Mutating an antibody Fv against Pantoea DNA polymerase V

Target, DNA polymerase V from Pantoea: MLRECEKEVAFRNAIRRDAKGRCTVMTVDFVQELAKLNWHFTLKEANRWVEIYICTFRDVSTKEGEERTFQVFSPSGSV

Starting Fv, numbered sequentially along each chain: VH: QVQLQQSGAELVRPGTSVKISCKASGYDFSDNNMGWVKQRPGHGLEWIGDIDIGDDEINYNEKFKGKATLTADTSSSTAYMQLSSLTSEDSAVYFCATAEVIDLYWGQGTTLTVSS VL: DIQMTQSSSSFSVSLGDRTTITCKASEDIDGRLAWFQQKPGNAPRLLISGASLLQTGVPSRFSGSGSGKDYTLSITSLQTEDVATYYCQQYKKRLGTFGGGTKLEIK

Modelled complex:
């Protein structure tokens, strides 16, 4: 597996569904899944990776800080 | 395997309406969204809007408010886009698309020709 | 809205050559840029996200780079199947706007 593929695997393994069935990733879970594959990211590094590379998710966090929540986003980007 | 199958090409007169369908399979339609894209020669790609299937939440690009109406039927796993008061400016290829997890899936496109 | 400009609408290129397609954003998009490939009669296909991350199944002859407002897609050793129209799209702000496209043609 290419090393970047491992980061995508960790991201997929961190997915949970909310009450409406929407795919959701919390950064704390993503960091834990990365660590299982020997990628040791800080919360800040993990947040930036999602923000840059996962074009189908957006930050939907309600609290300040580095523990972010990302959720699958409409493909039109209009939400 | 995710598939989006759109209805066939349409040839219609100005001032009429048309309804384009997008039938989904291979994933949980009710837990997802459906977006719609317009493509005209020389004009690139424009998002029309999207519908969150589960709660029927609809968001339109301002340019298409009043032109497009998005609906969905969960029993048939089919999303619809109705275009009203058709003019030659509405002649285009229209795509449906969904973000299923981190991947994007697109329908094959529906060509609409508005001709007098 | 963020405007995305692809300055060339088409290029004529030879098989096996290197080519570069450019895309300029009207404001800083922080690397939140996608490249799509569209062949005639088909839907767009996502090639690159985050300006530089190749999607699964995309040949390694494709690469992307850039930052701020200025981004490029490069194709080395052009193949016949690479003849298509290429669109950039920003996803920093809603709406996720596309460039006007750049069509690659064979000389």
């Amino acid at each position: 597996m290419l090393r970047e593929c491992e980061k995508e695997v960790a991201f997929r393994n961190a997915i949970r569904r909310d009450a409406k069935g929407r795919c959701t990733v919390m950064t704390v879970d993503f960091v834990q899944e990365l660590a299982k594959l020997n990628w040791h990211f800080t919360l800040k590094e993990a947040n930036r990776w999602v923000e840059i590379y996962i074009c189908t998710f957006r930050d939907v966090s309600t609290k300040e800080g580095e523990e972010r929540t990302f959720q699958v986003f409409s493909p039109s980007g209009s939400v | 395997q995710v598939q989006l199958q759109q209805s066939g090409a349409e040839l219609v007169r100005p001032g009429t309406s048309v309804k384009i369908s997008c039938k989904a399979s291979g994933y949980d339609f009710s837990d997802n969204n459906m977006g719609w894209v317009k493509q005209r020669p020389g004009h690139g790609l424009e998002w029309i809007g999207d519908i969150d299937i589960g709660d029927d939440e609809i968001n339109y690009n301002e340019k298409f408010k009043g032109k497009a109406t998005l609906t969905a039927d969960t029993s048939s796993s089919t999303a619809y886009m109705q275009l009203s008061s058709l003019t030659s400016e509405d002649s285009a290829v229209y795509f449906c698309a969904t973000a299923e997890v981190i991947d994007l899936y697109w329908g094959q496109g529906t060509t609409l020709t508005v001709s007098s | 809205d963020i405007q995305m400009t692809q300055s060339s609408s088409s290029f004529s290129v030879s098989l096996g050559d290197r080519t570069t397609i450019t895309c300029k954003a009207s404001e800083d998009i922080d690397g939140r840029l996608a490249w799509f490939q569209q062949k005639p009669g088909n839907a767009p296909r996502l090639l690159i996200s985050g300006a530089s991350l190749l999607q699964t199944g995309v040949p390694s002859r494709f690469s992307g780079s850039g930052s701020g407002k200025d981004y490029t897609l490069s194709i080395t050793s052009l193949q016949t199947e690479d003849v298509a129209t290429y669109y950039c799209q920003q996803y920093k702000k809603r709406l996720g706007t596309f460039g006007g496209g750049t069509k690659l043609e064979i000389k």

All structures and binding outcomes here are computer predictions, not measurements.

1. What happens on mutating heavy-chain Asp31, which rests against target Gly21, to Pro? The mutant ranks better and becomes the current lead. Pro31 touches both Gly21 and Arg22 of the target, and nearby heavy-chain contacts form with target Phe73 and Pro75. Proline's rigid ring may steady the loop in a useful shape.

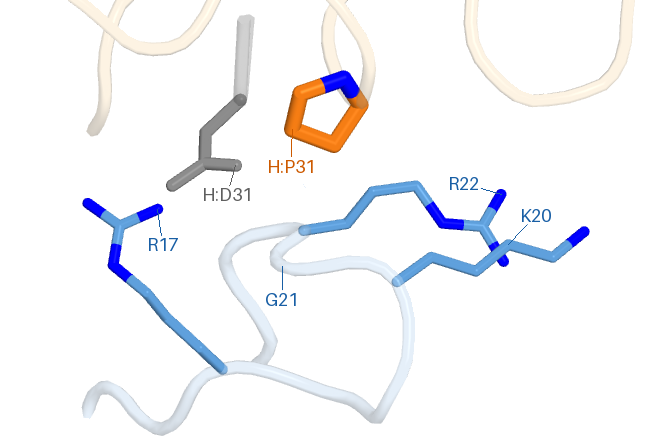
Heavy-chain Asp31 to Pro, with the old side chain gray, the new one orange, and target Lys20, Gly21 and Arg22 blue. In every panel, a dashed line is a polar contact in that particular model; the text follows the consensus of the predictions, so the two can differ.

2. How does heavy-chain Asn32 to Phe fare with light-chain Arg94 to Asn? Asn32 has no lasting target contact, while Arg94 touches target Ser78 and hydrogen-bonds to the Val79 backbone. The pair ranks worse. Phe32 reaches target Cys23 and Val72, but the shorter Asn94 keeps only Ser78, a loss that may outweigh the gain.

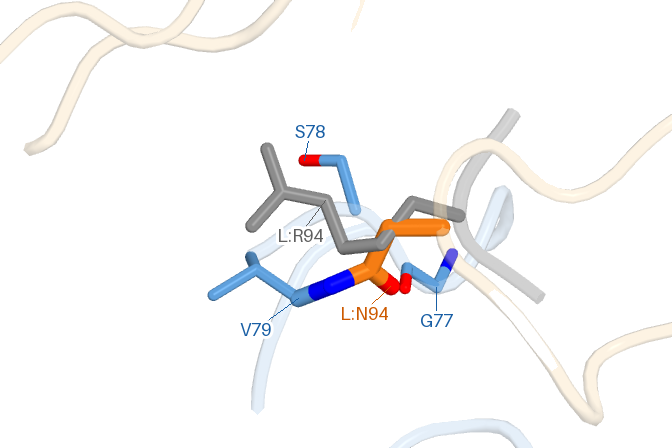
Light-chain Arg94 to Asn, beside target Gly77, Ser78 and Val79.

3. What about heavy-chain Leu104 to Ala with light-chain Gly50 to Ser? Leu104 lies against target Thr56 and Pro75, and Gly50 grazes target Ile52 and Tyr53. This mutant ranks far worse. It has no reliably predicted placement on the target, so lost packing at 104 and crowding at 50 are only possibilities.

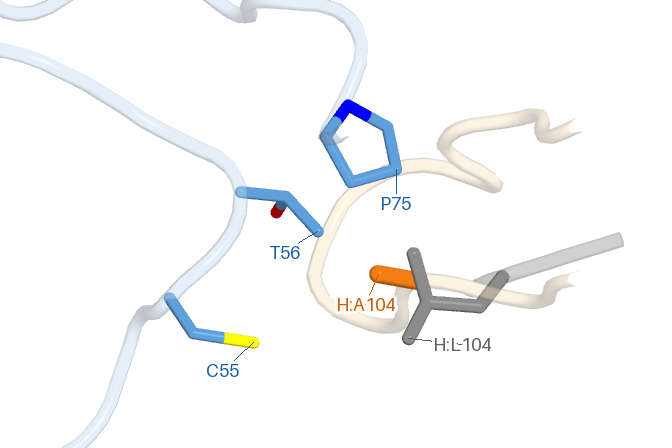
Heavy-chain Leu104 to Ala, beside target Cys55, Thr56 and Pro75.

4. What does light-chain Gly50 to Val do alone, at the edge of target Ile52 and Tyr53? It ranks far worse, again without a trustworthy complex to inspect. This position may lack room for a side chain, or need a backbone shape that glycine adopts most easily.

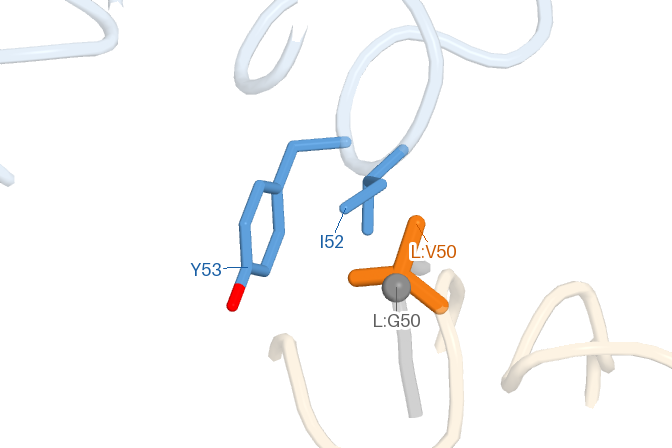
Light-chain Gly50 to Val, near target Ile52 and Tyr53.

5. What comes of heavy-chain Asp50 to Gln? The aspartate touches target Ser74 and hydrogen-bonds to target Ser76 and Ser78. The mutant ranks worse. Gln50 trades those bonds for one to the target's Ser74 backbone and a contact with its Phe73. A short carboxylate probably suits this serine-rich loop better.

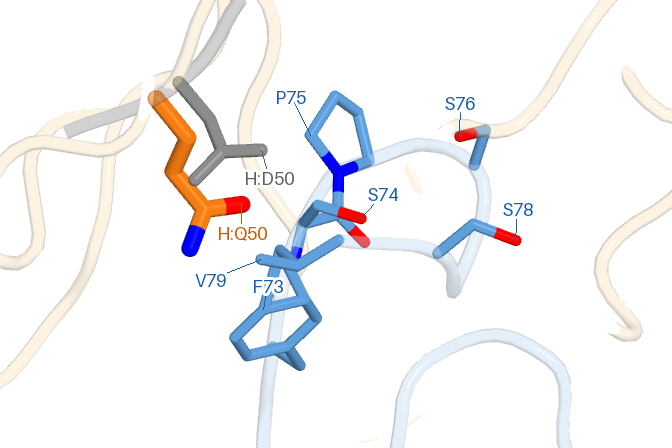
Heavy-chain Asp50 to Gln, with target Phe73, Ser74, Ser76 and Ser78.

6. How do heavy-chain Asn33 to Tyr and light-chain Arg94 to Tyr do together? Asn33 meets target Phe73 and Ser74, and Arg94 meets target Ser78 and Val79. The mutant ranks better, and both mutations join the current lead. Tyr33 keeps the old contacts and hydrogen-bonds to target Arg58, while Tyr94 lies against Phe73 and Val79. Two rings around the target's phenylalanine plausibly improve packing, though neither can be credited alone.

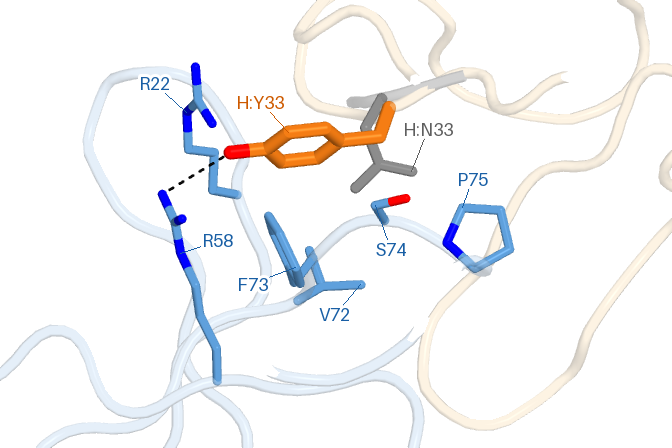
Heavy-chain Asn33 to Tyr, with target Arg58, Phe73 and Ser74.

7. What follows from heavy-chain Tyr33 to Phe plus light-chain Asp30 to Gln? Tyr33 hydrogen-bonds to target Arg58, and Asp30 forms a salt bridge with target Arg48. The result ranks worse. Phe33 still touches target Phe73 and Ser74 but has no hydroxyl for Arg58, and neutral Gln30 only brushes target Ile52. Either lost polar link could be responsible.

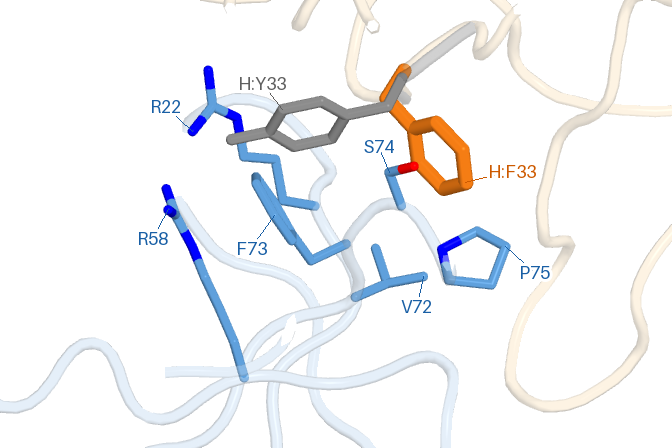
Heavy-chain Tyr33 to Phe, near target Arg58, Phe73 and Ser74.

8. Where does heavy-chain Ile102 to Val with light-chain Leu53 to Val land? Ile102 sits among target Phe11, Arg12, Ile54 and Phe57, and Leu53 against target Glu4 and Tyr53. It ranks worse than the current lead. Val53 keeps both neighbours, but Val102 retains only Phe11 and Ile54, suggesting that it underfills this largely hydrophobic patch.

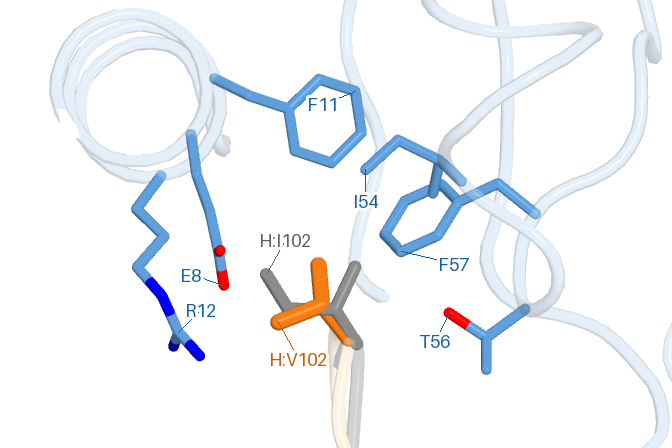
Heavy-chain Ile102 to Val, among target Phe11, Arg12, Ile54 and Phe57.

9. What is the effect of heavy-chain Pro31 to Tyr, where proline touches target Gly21 and Arg22? The mutant ranks worse. Tyr31 keeps Gly21 and reaches target Lys20 instead of Arg22. Proline's constraint on the loop may be worth more than a larger ring.

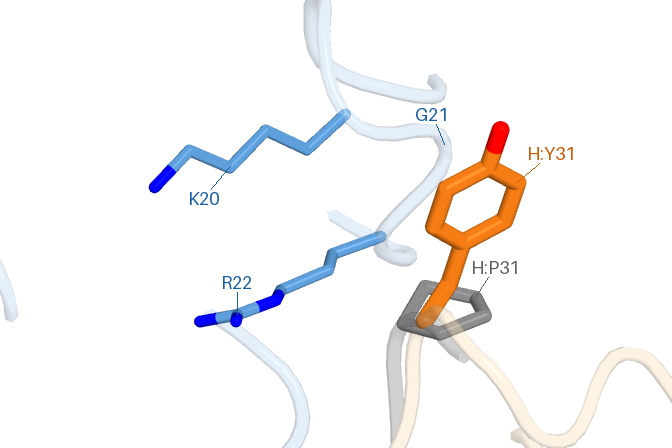
Heavy-chain Pro31 to Tyr, beside target Lys20, Gly21 and Arg22.

10. What if heavy-chain Tyr33 to Phe accompanies heavy-chain Asp50 to Lys? In the current lead, these residues hydrogen-bond to target Arg58 and Ser74, respectively. The combination ranks worse. Both new side chains touch target Phe73 and Ser74, but both bonds vanish, and light-chain Tyr94 loses Phe73. Contact alone seems a poor substitute for those bonds.

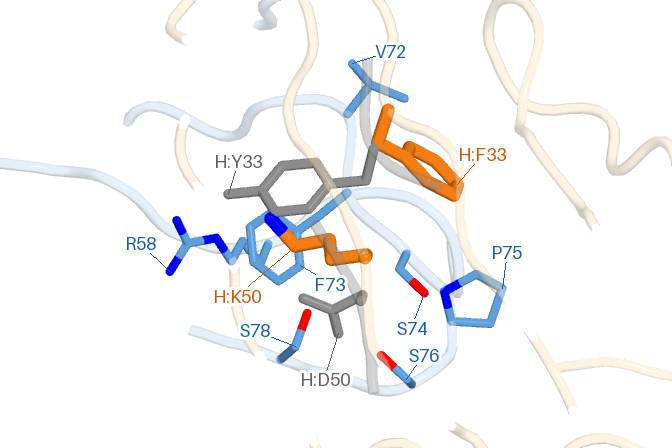
Heavy-chain Tyr33 to Phe and Asp50 to Lys, with target Arg58, Phe73 and Ser74.

11. How does heavy-chain Gly35 to Asn turn out, given that glycine only skims target Pro75? It ranks worse. Asn35 hydrogen-bonds to target Ser74 and touches Pro75, but heavy-chain Ala97 loses its contact with that proline. The added side chain may nudge the target loop out of place.

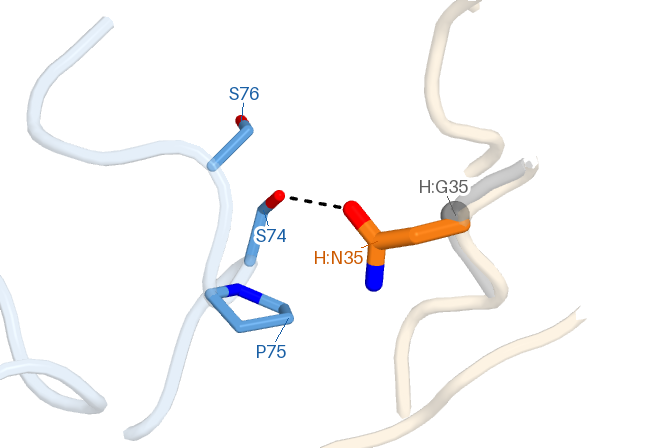
Heavy-chain Gly35 to Asn, beside target Ser74, Pro75 and Ser76.

12. What do heavy-chain Gly54 to Asp and Ala99 to Glu bring? Gly54 lies just within reach of target Arg22, and Ala99 touches target Thr56. Together they rank worse. Asp54 forms a salt bridge with target Lys20, and Glu99 spreads along target Val72 to Pro75, bonding to the Phe73 backbone. However, heavy-chain Tyr33 loses target Arg58 and heavy-chain Ile102 loses target Ile54, so the new contacts may displace more useful ones.

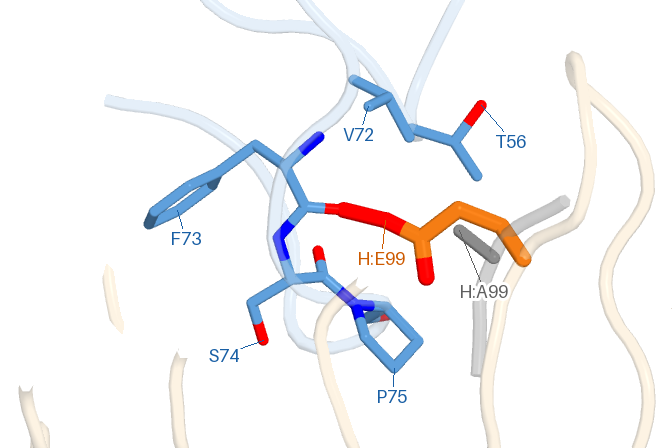
Heavy-chain Ala99 to Glu, with target Thr56, Val72, Phe73 and Pro75.

13. And heavy-chain Asp50 to Leu, replacing a hydrogen-bond partner of target Ser74? This mutant ranks worse. Leu50 touches target Phe73 but cannot make that bond. Heavy-chain Trp47 also loses target Pro75 and Ser76, and heavy-chain Tyr33 loses target Arg58. Taken with Gln and Lys, this suggests a preference for a short, acidic side chain.

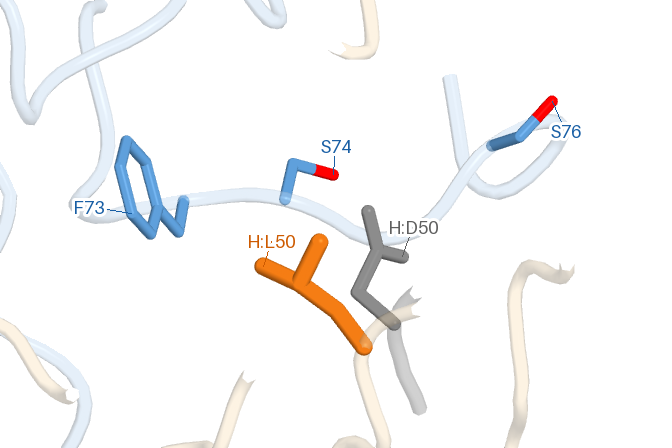
Heavy-chain Asp50 to Leu, near target Phe73, Ser74 and Ser76.

14. What happens with heavy-chain Val101 to Leu, where valine's backbone hydrogen-bonds to target Thr56? The mutant ranks about the same, and the current lead keeps Val. Leu101 touches target Ile15 in place of that bond, and heavy-chain Glu100 gains a salt bridge with target Arg17. The gains and the loss may cancel.

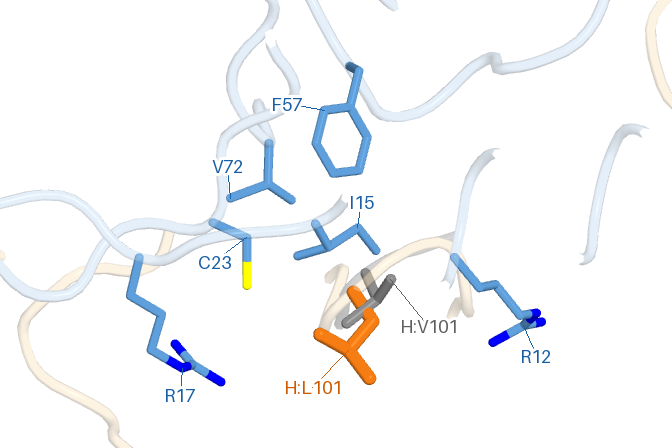
Heavy-chain Val101 to Leu, with target Arg12, Ile15 and Arg17.

15. How does light-chain Gly31 to Leu fare with light-chain Gln55 to Arg? Gly31 grazes target Ile52, and Gln55 has no consistent target partner. The pair ranks better and becomes the current lead. Leu31 settles against Ile52, and Arg55 forms a salt bridge with target Glu8. Either or both may help, apparently enough to offset light-chain Arg32 nearing the similarly charged target Arg48.

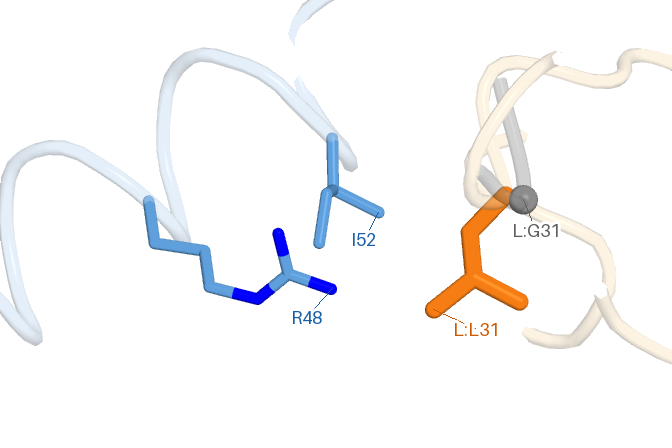
Light-chain Gly31 to Leu, beside target Arg48 and Ile52.

16. What does heavy-chain Ile102 to His do? Isoleucine now contacts target Glu8, Phe11, Arg12 and Ile54. The mutant ranks worse. His102 keeps only Glu8, and heavy-chain Asp103 loses its salt bridge with Arg12, although some contacts appear elsewhere. A flat, polar ring probably fits this patch less well than isoleucine.

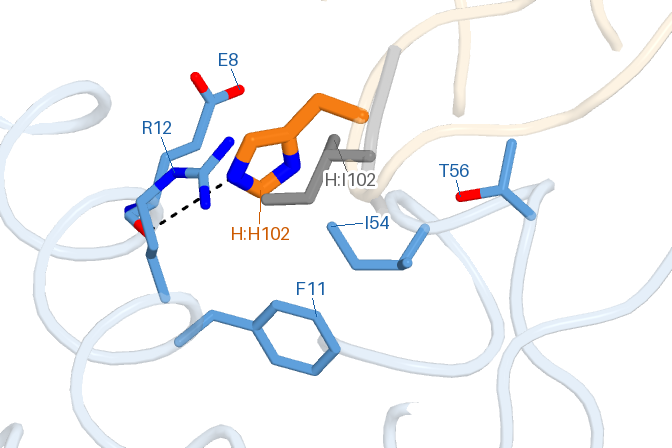
Heavy-chain Ile102 to His, among target Glu8, Phe11, Arg12 and Ile54.

17. What comes of light-chain Leu53 to Ile with light-chain Tyr94 to Phe? Leu53 touches target Glu4 and Tyr53, while Tyr94 touches target Phe73 and Val79 and bonds through its backbone to target Ser78. The mutant ranks far worse. Ile53 keeps its partners, but Phe94 shifts to target Gly77 and Ser78. Heavy-chain Tyr33 loses target Arg58, and heavy-chain Ala97 and Ala99 lose target Pro75. The missing hydroxyl may unsettle this target loop, though neither mutation is tested alone.

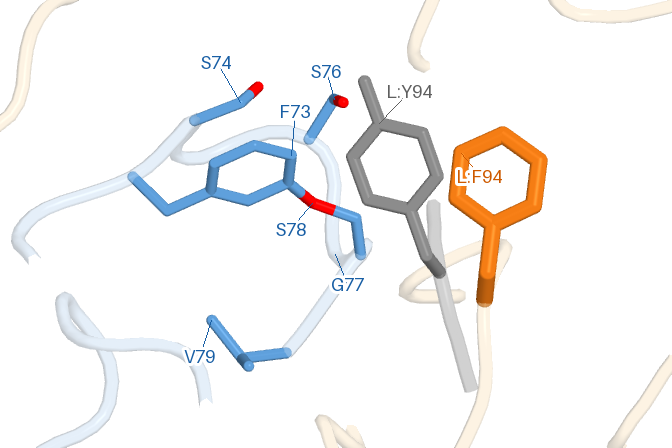
Light-chain Tyr94 to Phe, with target Phe73, Gly77, Ser78 and Val79.

The best design overall is mutant 15, which ranks far better than the start and has a confidently predicted interface. It carries heavy-chain Asp31 to Pro and Asn33 to Tyr, and light-chain Gly31 to Leu, Gln55 to Arg and Arg94 to Tyr.

Its sequence: VH: QVQLQQSGAELVRPGTSVKISCKASGYDFSPNYMGWVKQRPGHGLEWIGDIDIGDDEINYNEKFKGKATLTADTSSSTAYMQLSSLTSEDSAVYFCATAEVIDLYWGQGTTLTVSS VL: DIQMTQSSSSFSVSLGDRTTITCKASEDIDLRLAWFQQKPGNAPRLLISGASLLRTGVPSRFSGSGSGKDYTLSITSLQTEDVATYYCQQYKKYLGTFGGGTKLEIK

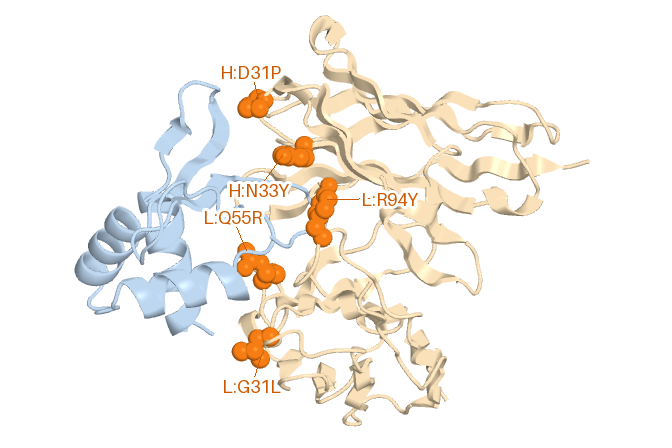
The whole final complex, target pale blue and binder pale orange, with side chains that differ from the start as orange spheres.

Around the target's Phe73 to Val79 loop, the predictions favor tyrosines at heavy-chain 33 and light-chain 94, with heavy-chain Asp50 bonding to target Ser74. They favor hydrophobic heavy-chain Ile102 against target Phe11 and Ile54, and rigid heavy-chain Pro31 beside target Gly21 and Arg22. Light-chain Leu31 and Arg55 are favored as a pair, offering hydrophobic contact to target Ile52 and a positive charge to target Glu8.

The predictions disfavor replacing the glycines at light-chain 50 and heavy-chain 35. Less certainly, because the mutations come in pairs, they also disfavor shrinking heavy-chain Leu104, enlarging heavy-chain Ala99, or removing the hydroxyl from either favored tyrosine. Throughout, new contacts tend not to improve predicted binding when they cost the existing hold on target Arg58, Ile54 or Pro75.